Biochemist: How does a helical minibinder hold a surface where greasy side chains sit among charges and exposed loop backbone? That is the problem posed by the MGS-like domain of URA2, a multifunctional protein from Saccharomyces cerevisiae.

The target sequence is FKLPKKNILLSIGSYKEKQELLSSVQKLYNMGYKLFATSGTADFLSEHGIAVQYLEVLNKDDDDQKSEYSLTQHLANNEIDLYINLPSANRFRRPASYVSKGYKTRRLAVDYSVPLVTNVKCAKLLIEAISRNITLDVSERDAQTSHRTITLP

The starting binder is GEDERQKNLKQVARIMVKLLKKIAKKGGKKIDEDFLKQFKQELDEAIKKAKDIDDDEEIYDELADIFEKYLEKLKKQ

Co-folded model of the target and the binder:
């Protein structure tokens, strides 16, 4: 049995929201989703036994040589199907002149039409809705992808 | 409250639409305007029903059923 790849990028700023979303991410991992994460999120998920590919925002000089680690290139090249970006607590609002890496990547997701989730409750809702089965790949008209009810607590 | 819940559900629906379009494109399937209109209408009706539903799990199940239904329609193309 082989699951089709579905590429999900995760960047979760607060530890509380990392913990809150952990069971949802575990479901995606167990279903065979290919997961990408930024540094703090990648460390957290790896510590919990969830294999992810590390991505970061690179400068121009490094971006061409380290494209497998480039978040920007993965967004631009249509290699991310869903971006879950949960920024850290709202009390860290910044003046308009400050541009964080998180803000830049959210803007890039919008520019490249990558579906973007920025709220933990929305992320949990969406993951629950899409985790019901393995039919998210519609590339083949194939009877062997029949509907199955599988309960995985 | 209920306004925040409705806002979140509408955001999920918008993301589901974008995700369905991306899945269809990646799978070489086509979405015409009528197909998309029907999908959006079913999501909107489910969200309106959520006002009368206390159990969030029921809402999740209905949205998931709708999403799965339209994925199956794409697979049958």
């Amino acid at each position: 049995f082989k699951l089709p790849k579905k590429n999900i990028l995760l960047s979760i700023g607060s530890y509380k929201e990392k913990q809150e979303l952990l069971s949802s991410v575990q479901k995606l991992y167990n279903m065979g989703y290919k997961l990408f994460a930024t540094s703090g999120t990648a460390d957290f998920l790896s510590e919990h036994g969830i294999a992810v590919q590390y991505l970061e925002v690179l400068n121009k000089d490094d971006d061409d040589q380290k494209s497998e680690y480039s978040l920007t290139q993965h967004l631009a090249n249509n290699e991310i199907d869903l971006y879950i970006n949960l920024p850290s607590a709202n009390r860290f609002r910044r003046p308009a002149s400050y541009v964080s890496k998180g803000y830049k990547t959210r803007r890039l997701a919008v520019d490249y039409s990558v579906p973007l989730v920025t709220n933990v409750k929305c992320a949990k809702l969406l993951i629950e809705a899409i985790s019901r089965n393995i039919t998210l790949d519609v590339s083949e008209r194939d009877a062997q992808t029949s509907h199955r009810t599988i309960t995985l607590p | 409250g209920e306004d925040e819940r409705q806002k979140n559900l509408k955001q999920v629906a918008r993301i589901m639409v974008k995700l369905l379009k991306k899945i269809a494109k990646k799978g070489g399937k086509k979405i015409d305007e009528d197909f998309l209109k029907q999908f959006k209408q079913e999501l909107d009706e489910a969200i309106k029903k959520a006002k009368d539903i206390d159990d969030d799990e029921e809402i999740y199940d209905e949205l998931a059923d709708i999403f799965e239904k339209y994925l199956e329609k794409l697979k049958k193309q």

Structural biologist: Nonpolar groups need covering without stranding polar ones. The binder's first helix lies against target Pro115, Val117, Cys122 and Leu126, and its third against Leu125 through Arg132. All structures and outcomes here are computed, so experiments might disagree.

Biochemist: With that design as the baseline, what does K26L/A64W/F67Y do?

Structural biologist: Predicted binding is reduced. Binder Lys26 forms a salt bridge with target Asp81, which leucine cannot make, while binder Ala64 and Phe67 rest against the target's 129–132 stretch. Lost charge or added bulk could be responsible, but the mutant has no reliable placement to inspect.

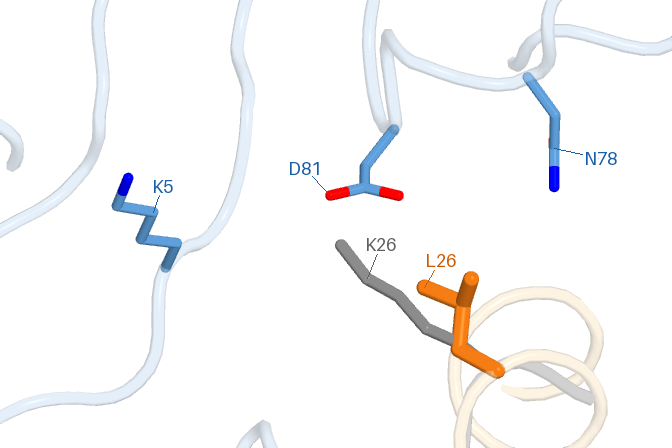
K26L overlaid on the baseline pose near target Lys5, Asn78 and Asp81, with the old side chain gray, the new one orange and target residues blue. In every panel, a dashed line is a polar contact in that particular model; the text follows the consensus of the predictions, so the two can differ.

Biochemist: And L9F/D65F/Q77R?

Structural biologist: Predicted affinity falls, and the docking becomes uncertain. Binder Leu9 only grazes target Leu125, and the other positions have no lasting contact, so the interface offers little explanation.

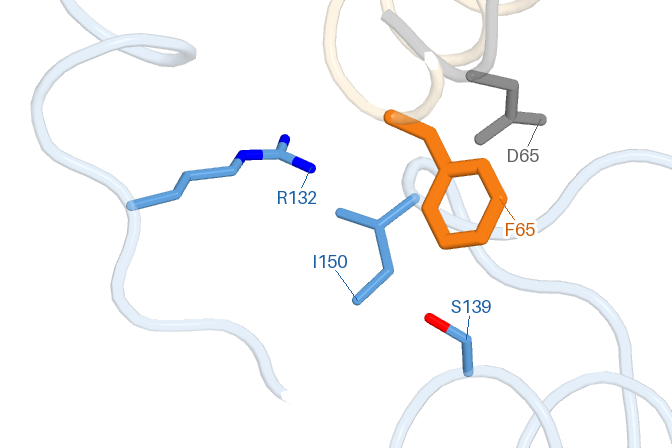
D65F with target Arg132, Ser139 and Ile150.

Biochemist: What about N8L, in the first helix?

Structural biologist: Predicted binding is unchanged. Leucine rests on target Cys122 just as asparagine does. The binder shifts, bringing its Ile23 against target Lys6, without net benefit. The baseline keeps Asn8.

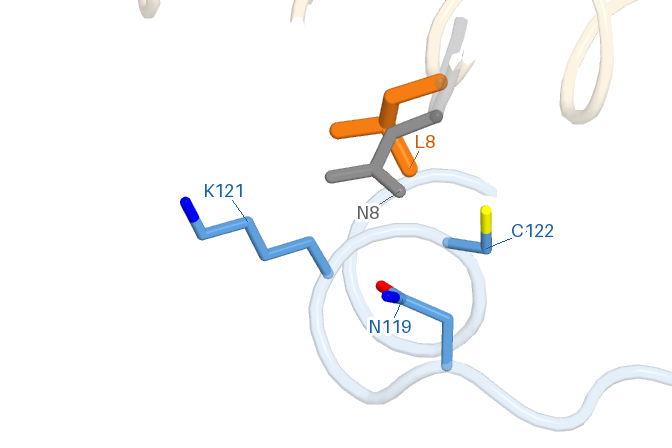
N8L with target Asn119, Lys121 and Cys122.

Biochemist: How does L19I/I23L/A64D fare?

Structural biologist: Predicted binding is weaker, with no dependable pose. In the baseline, binder Leu19 brushes target Pro115 and Ile23 has no settled partner. Aspartate puts a charge where binder Ala64 meets target Ala129 and Arg132, which may be costly, but the edits cannot be separated.

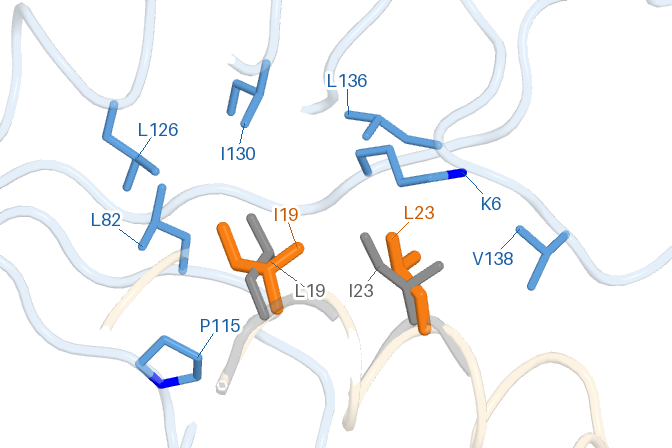
L19I/I23L overlaid on the baseline pose near target Pro115, Ile130 and Leu136.

Biochemist: And E68A, in the third helix?

Structural biologist: It leaves predicted affinity about level. Glutamate's faint contact with target Asn133 disappears, while a shift lets binder Lys26 hydrogen-bond to the backbone of target Lys5. Glu68 seems to contribute little in this pose, and it stays.

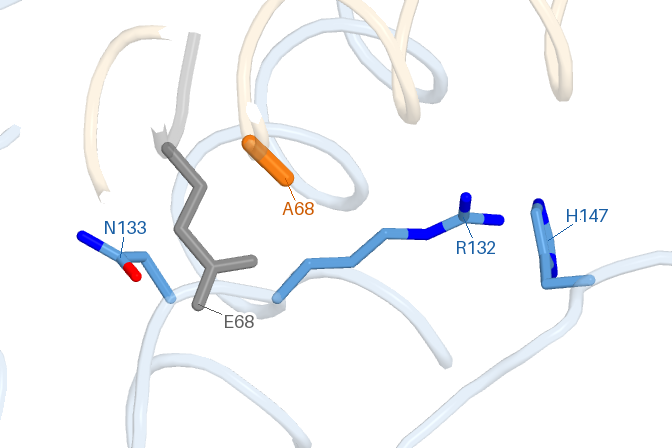
E68A with target Arg132, Asn133 and His147.

Biochemist: What happens with I15V?

Structural biologist: Predicted binding holds steady. Although the pose moves, valine covers target Val117 and Leu126 as isoleucine does, so this patch apparently tolerates a slightly smaller branched side chain.

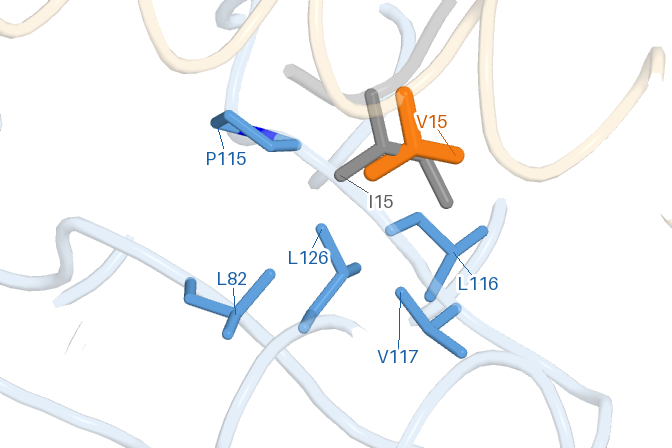
I15V with target Pro115, Val117 and Leu126.

Biochemist: And the pair I15V/L71T?

Structural biologist: Again, predicted binding is essentially unchanged. Valine keeps the same partners as the binder shifts, and neither leucine nor threonine at 71 engages the target consistently. Neither edit is kept.

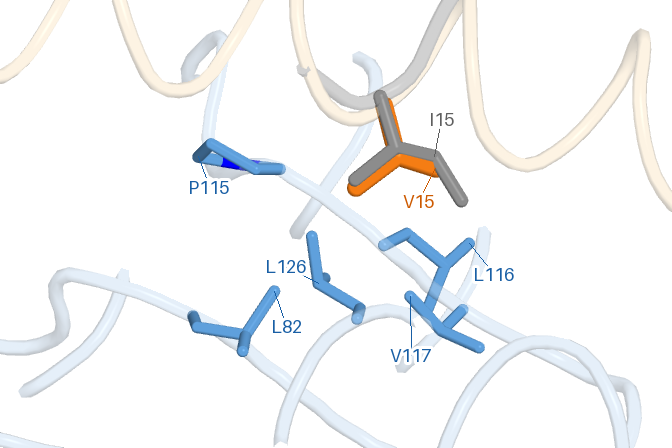
I15V with target Leu82, Val117 and Leu126.

Biochemist: What does L19K/Y60W/K76E do?

Structural biologist: Predicted affinity falls sharply, and no convincing complex emerges. Lysine at 19 brings charge near target Pro115 and Ile130, while tryptophan enlarges the ring that lies on target Leu125 and Glu128. Either might fit poorly. Binder Lys76 has no regular partner.

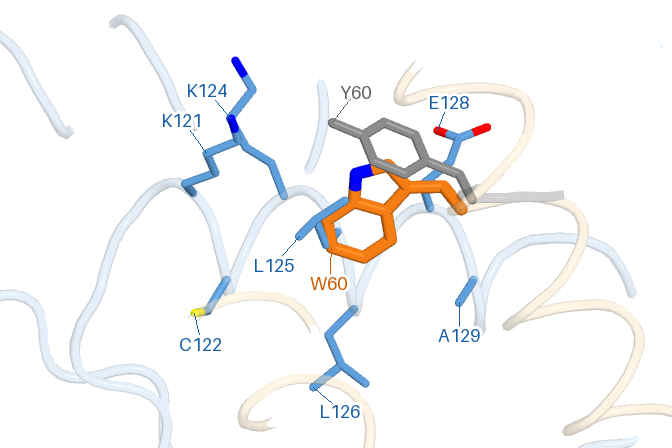
Y60W overlaid on the baseline pose near target Leu125, Glu128 and Ala129.

Biochemist: How about K22T/G27A/E72M?

Structural biologist: This mutant is predicted to diminish binding, and its placement is uncertain. Binder Lys22 hydrogen-bonds to target Asn78 and the backbone of Ile80. Threonine is probably too short for that, and its branching suits helices poorly. The other positions lack steady contacts, though they could still matter.

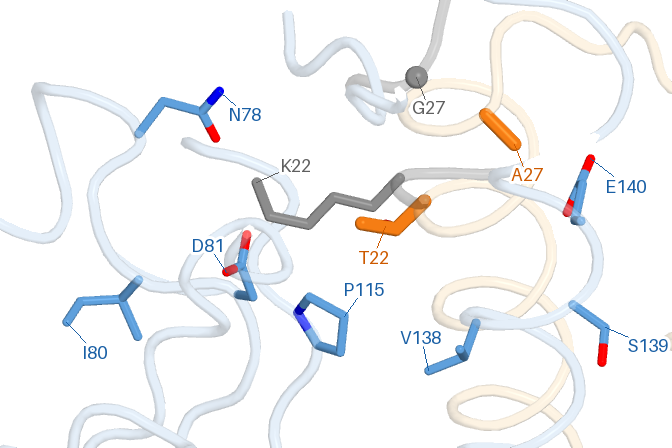
K22T/G27A with target Asn78, Ile80, Asp81 and Val138.

Biochemist: And L19F alone?

Structural biologist: Predicted binding is reduced. Leucine sits lightly against target Asp81, Pro115 and Ile130, whereas phenylalanine yields no trustworthy pose. I infer that light contact here does not mean room for a rigid ring.

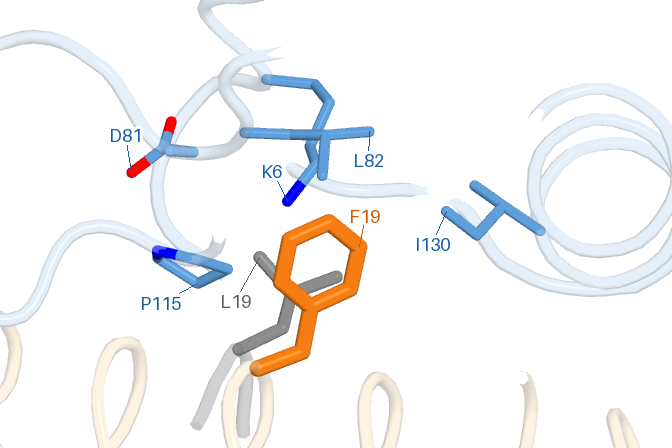
L19F with target Asp81, Pro115 and Ile130.

Biochemist: What comes of I15W/L71R?

Structural biologist: Predicted affinity drops, with no well-defined docking. Tryptophan may crowd target Val117 and Leu126, where isoleucine and valine both fit. Arginine replaces a leucine without a firm target contact, but it could share the blame.

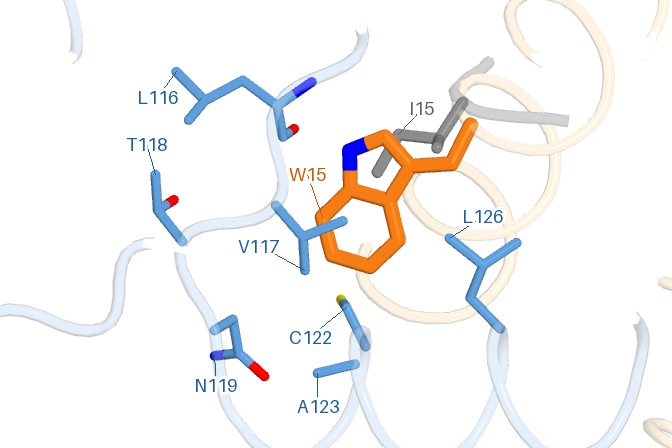
I15W overlaid on the baseline pose near target Val117, Cys122 and Leu126.

Biochemist: And F67L?

Structural biologist: Predicted binding is improved. Phenylalanine presses on target Ile130, while leucine only skims Ile130 and Leu136. The binder resettles: its Ile23 meets target Asp137, its Glu68 meets Ile134, and its Glu57 forms a salt bridge with Arg132. Removing the ring plausibly lets the helices engage this loop. The mutant becomes the baseline.

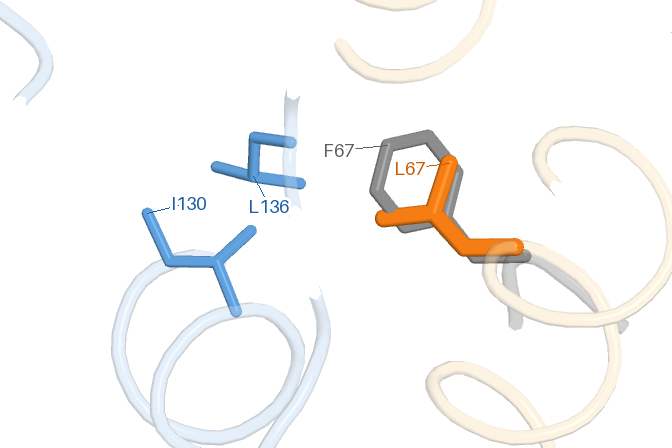
F67L with target Ile130 and Leu136.

Biochemist: On that baseline, what does K29Y do?

Structural biologist: It is predicted to diminish binding. Lysine in this binder loop lies against target Val138, presumably through its hydrocarbon stem, and tyrosine does not. The pose shifts, and although binder Glu68 reaches target Asn133, binder Ile23 loses its hold on Leu136, Asp137 and Val138.

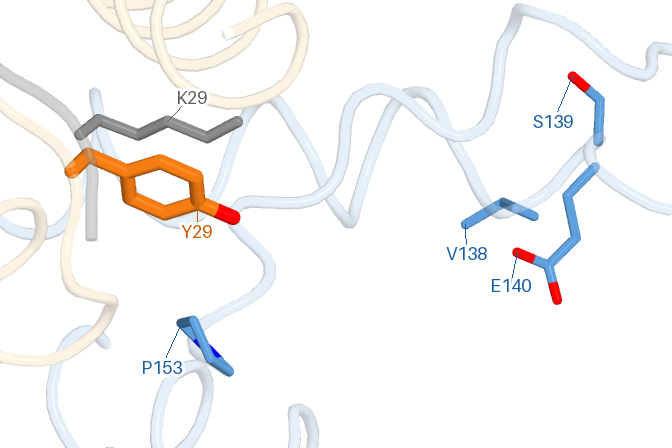
K29Y with target Val138, Ser139 and Glu140.

Biochemist: And K75N, in the third helix?

Structural biologist: Predicted binding is weaker. Lysine here also leans on target Val138, and asparagine seems too short to do so. Binder Leu71 loses Val138 too, and binder Lys26 loses its hydrogen bond to the backbone of target Asn78. Lys75 stays.

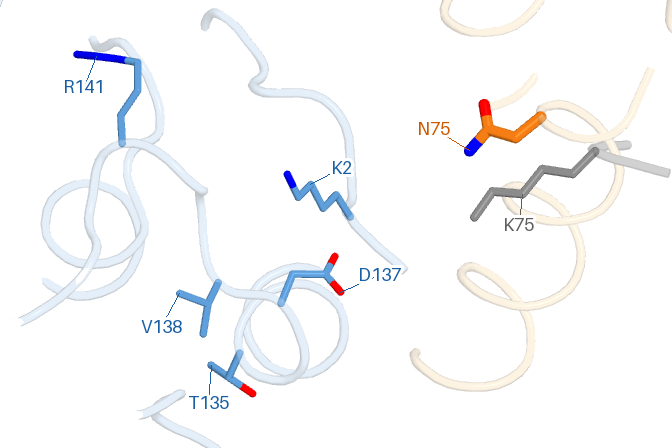
K75N with target Thr135, Asp137 and Val138.

Biochemist: What about K22N?

Structural biologist: Predicted affinity rises. Lysine's contacts with target Asn78 and Asp81 go, but asparagine stays on Pro115 and hydrogen-bonds to the backbone of Ser113. Its amide appears well matched to that exposed backbone, in a way threonine may not be. The baseline adopts it.

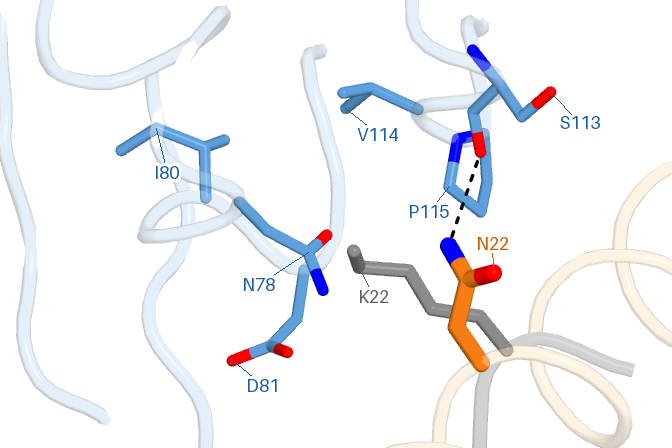
K22N with target Asn78, Asp81, Ser113 and Pro115.

Biochemist: How does Y60L/E72Q fare?

Structural biologist: Predicted binding is stronger. Leucine retains tyrosine's contacts with target Leu125 and Glu128, and trades Arg132 for Ala129. Glutamine removes a negative charge near target Asp142. Binder Ile15 also gains target Leu126, while Asn8 leaves Cys122. Closer packing, less repulsion or both could explain it, and both edits carry forward.

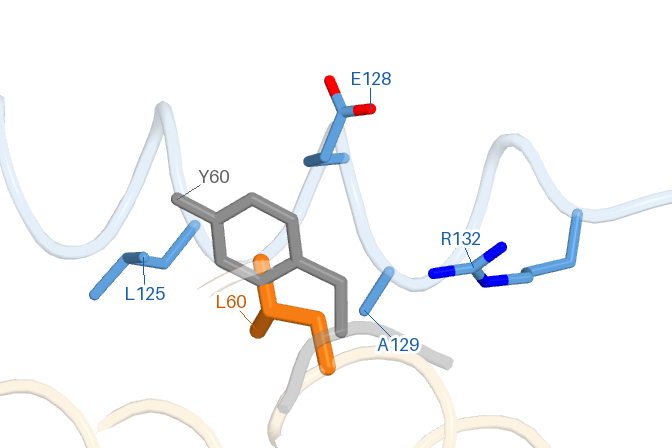
Y60L with target Leu125, Glu128, Ala129 and Arg132.

Biochemist: And K18Q/L19M/K75R?

Structural biologist: Together they are predicted to boost binding, and all are kept. Glutamine and methionine stay on target Pro115, like their predecessors. Arginine keeps Val138, gives up Asp142 and hydrogen-bonds to the backbone of Thr135 and Asp137. Binder Lys29 also moves clear of the like-charged target Arg141. Arginine's bonds are an attractive explanation, but no mutant isolates them.

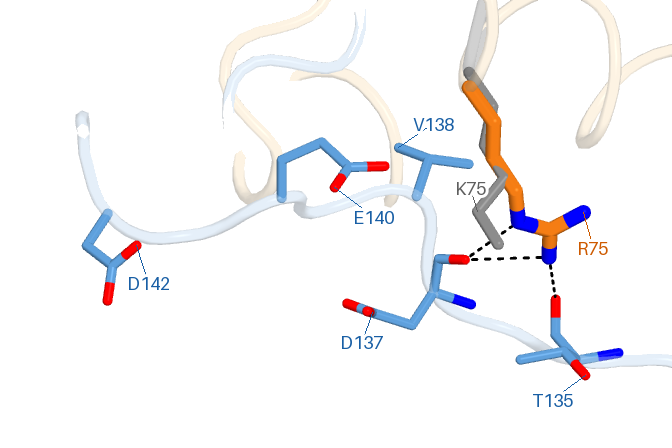
K75R with target Thr135, Asp137, Val138 and Asp142.

Biochemist: Which design is best overall?

Structural biologist: That last mutant, which carries K18Q/L19M/K22N/Y60L/F67L/E72Q/K75R. Its predicted binding is far stronger than the starting design's, and its interface is modelled with confidence.

Its sequence is GEDERQKNLKQVARIMVQMLKNIAKKGGKKIDEDFLKQFKQELDEAIKKAKDIDDDEEILDELADILEKYLQKLRKQ

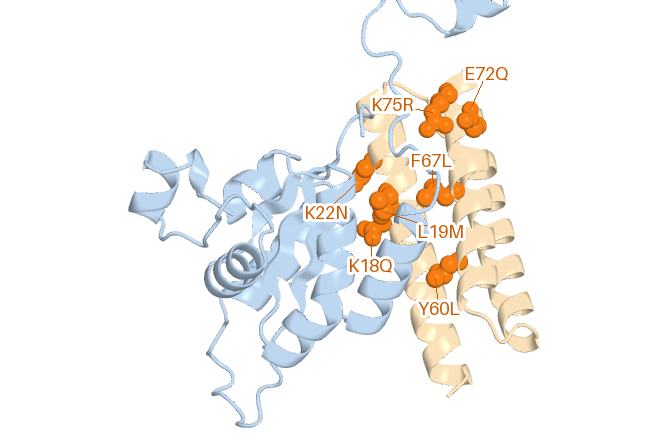
The final complex, with the target pale blue, the binder pale orange and side chains that differ from the start as orange spheres.

Biochemist: So what does this target want from a binder?

Structural biologist: The predictions favor moderately sized aliphatic side chains in the middle. Binder Val12, Ile15, Met19 and Leu60 cover target Pro115, Val117, Cys122, Leu125 and Leu126, and leucine is preferred to phenylalanine at 67. Binder Ile23, Leu71 and Leu74, along with Lys29 and Arg75, gather around target Val138.

At the edges, they favor polar groups that reach a partner. Binder Asn22 bonds to the backbone of target Ser113, and Arg75 to that of Thr135 and Asp137. Binder Lys26 pairs with target Asp81, and Glu57 and Asp61 with Arg132.

They argue against phenylalanine at 19, tyrosine at 29 and shortening 75 to asparagine. Tryptophan at 15, 60 or 64, lysine at 19 and aspartate at 64 also look risky, though those appear only alongside other edits.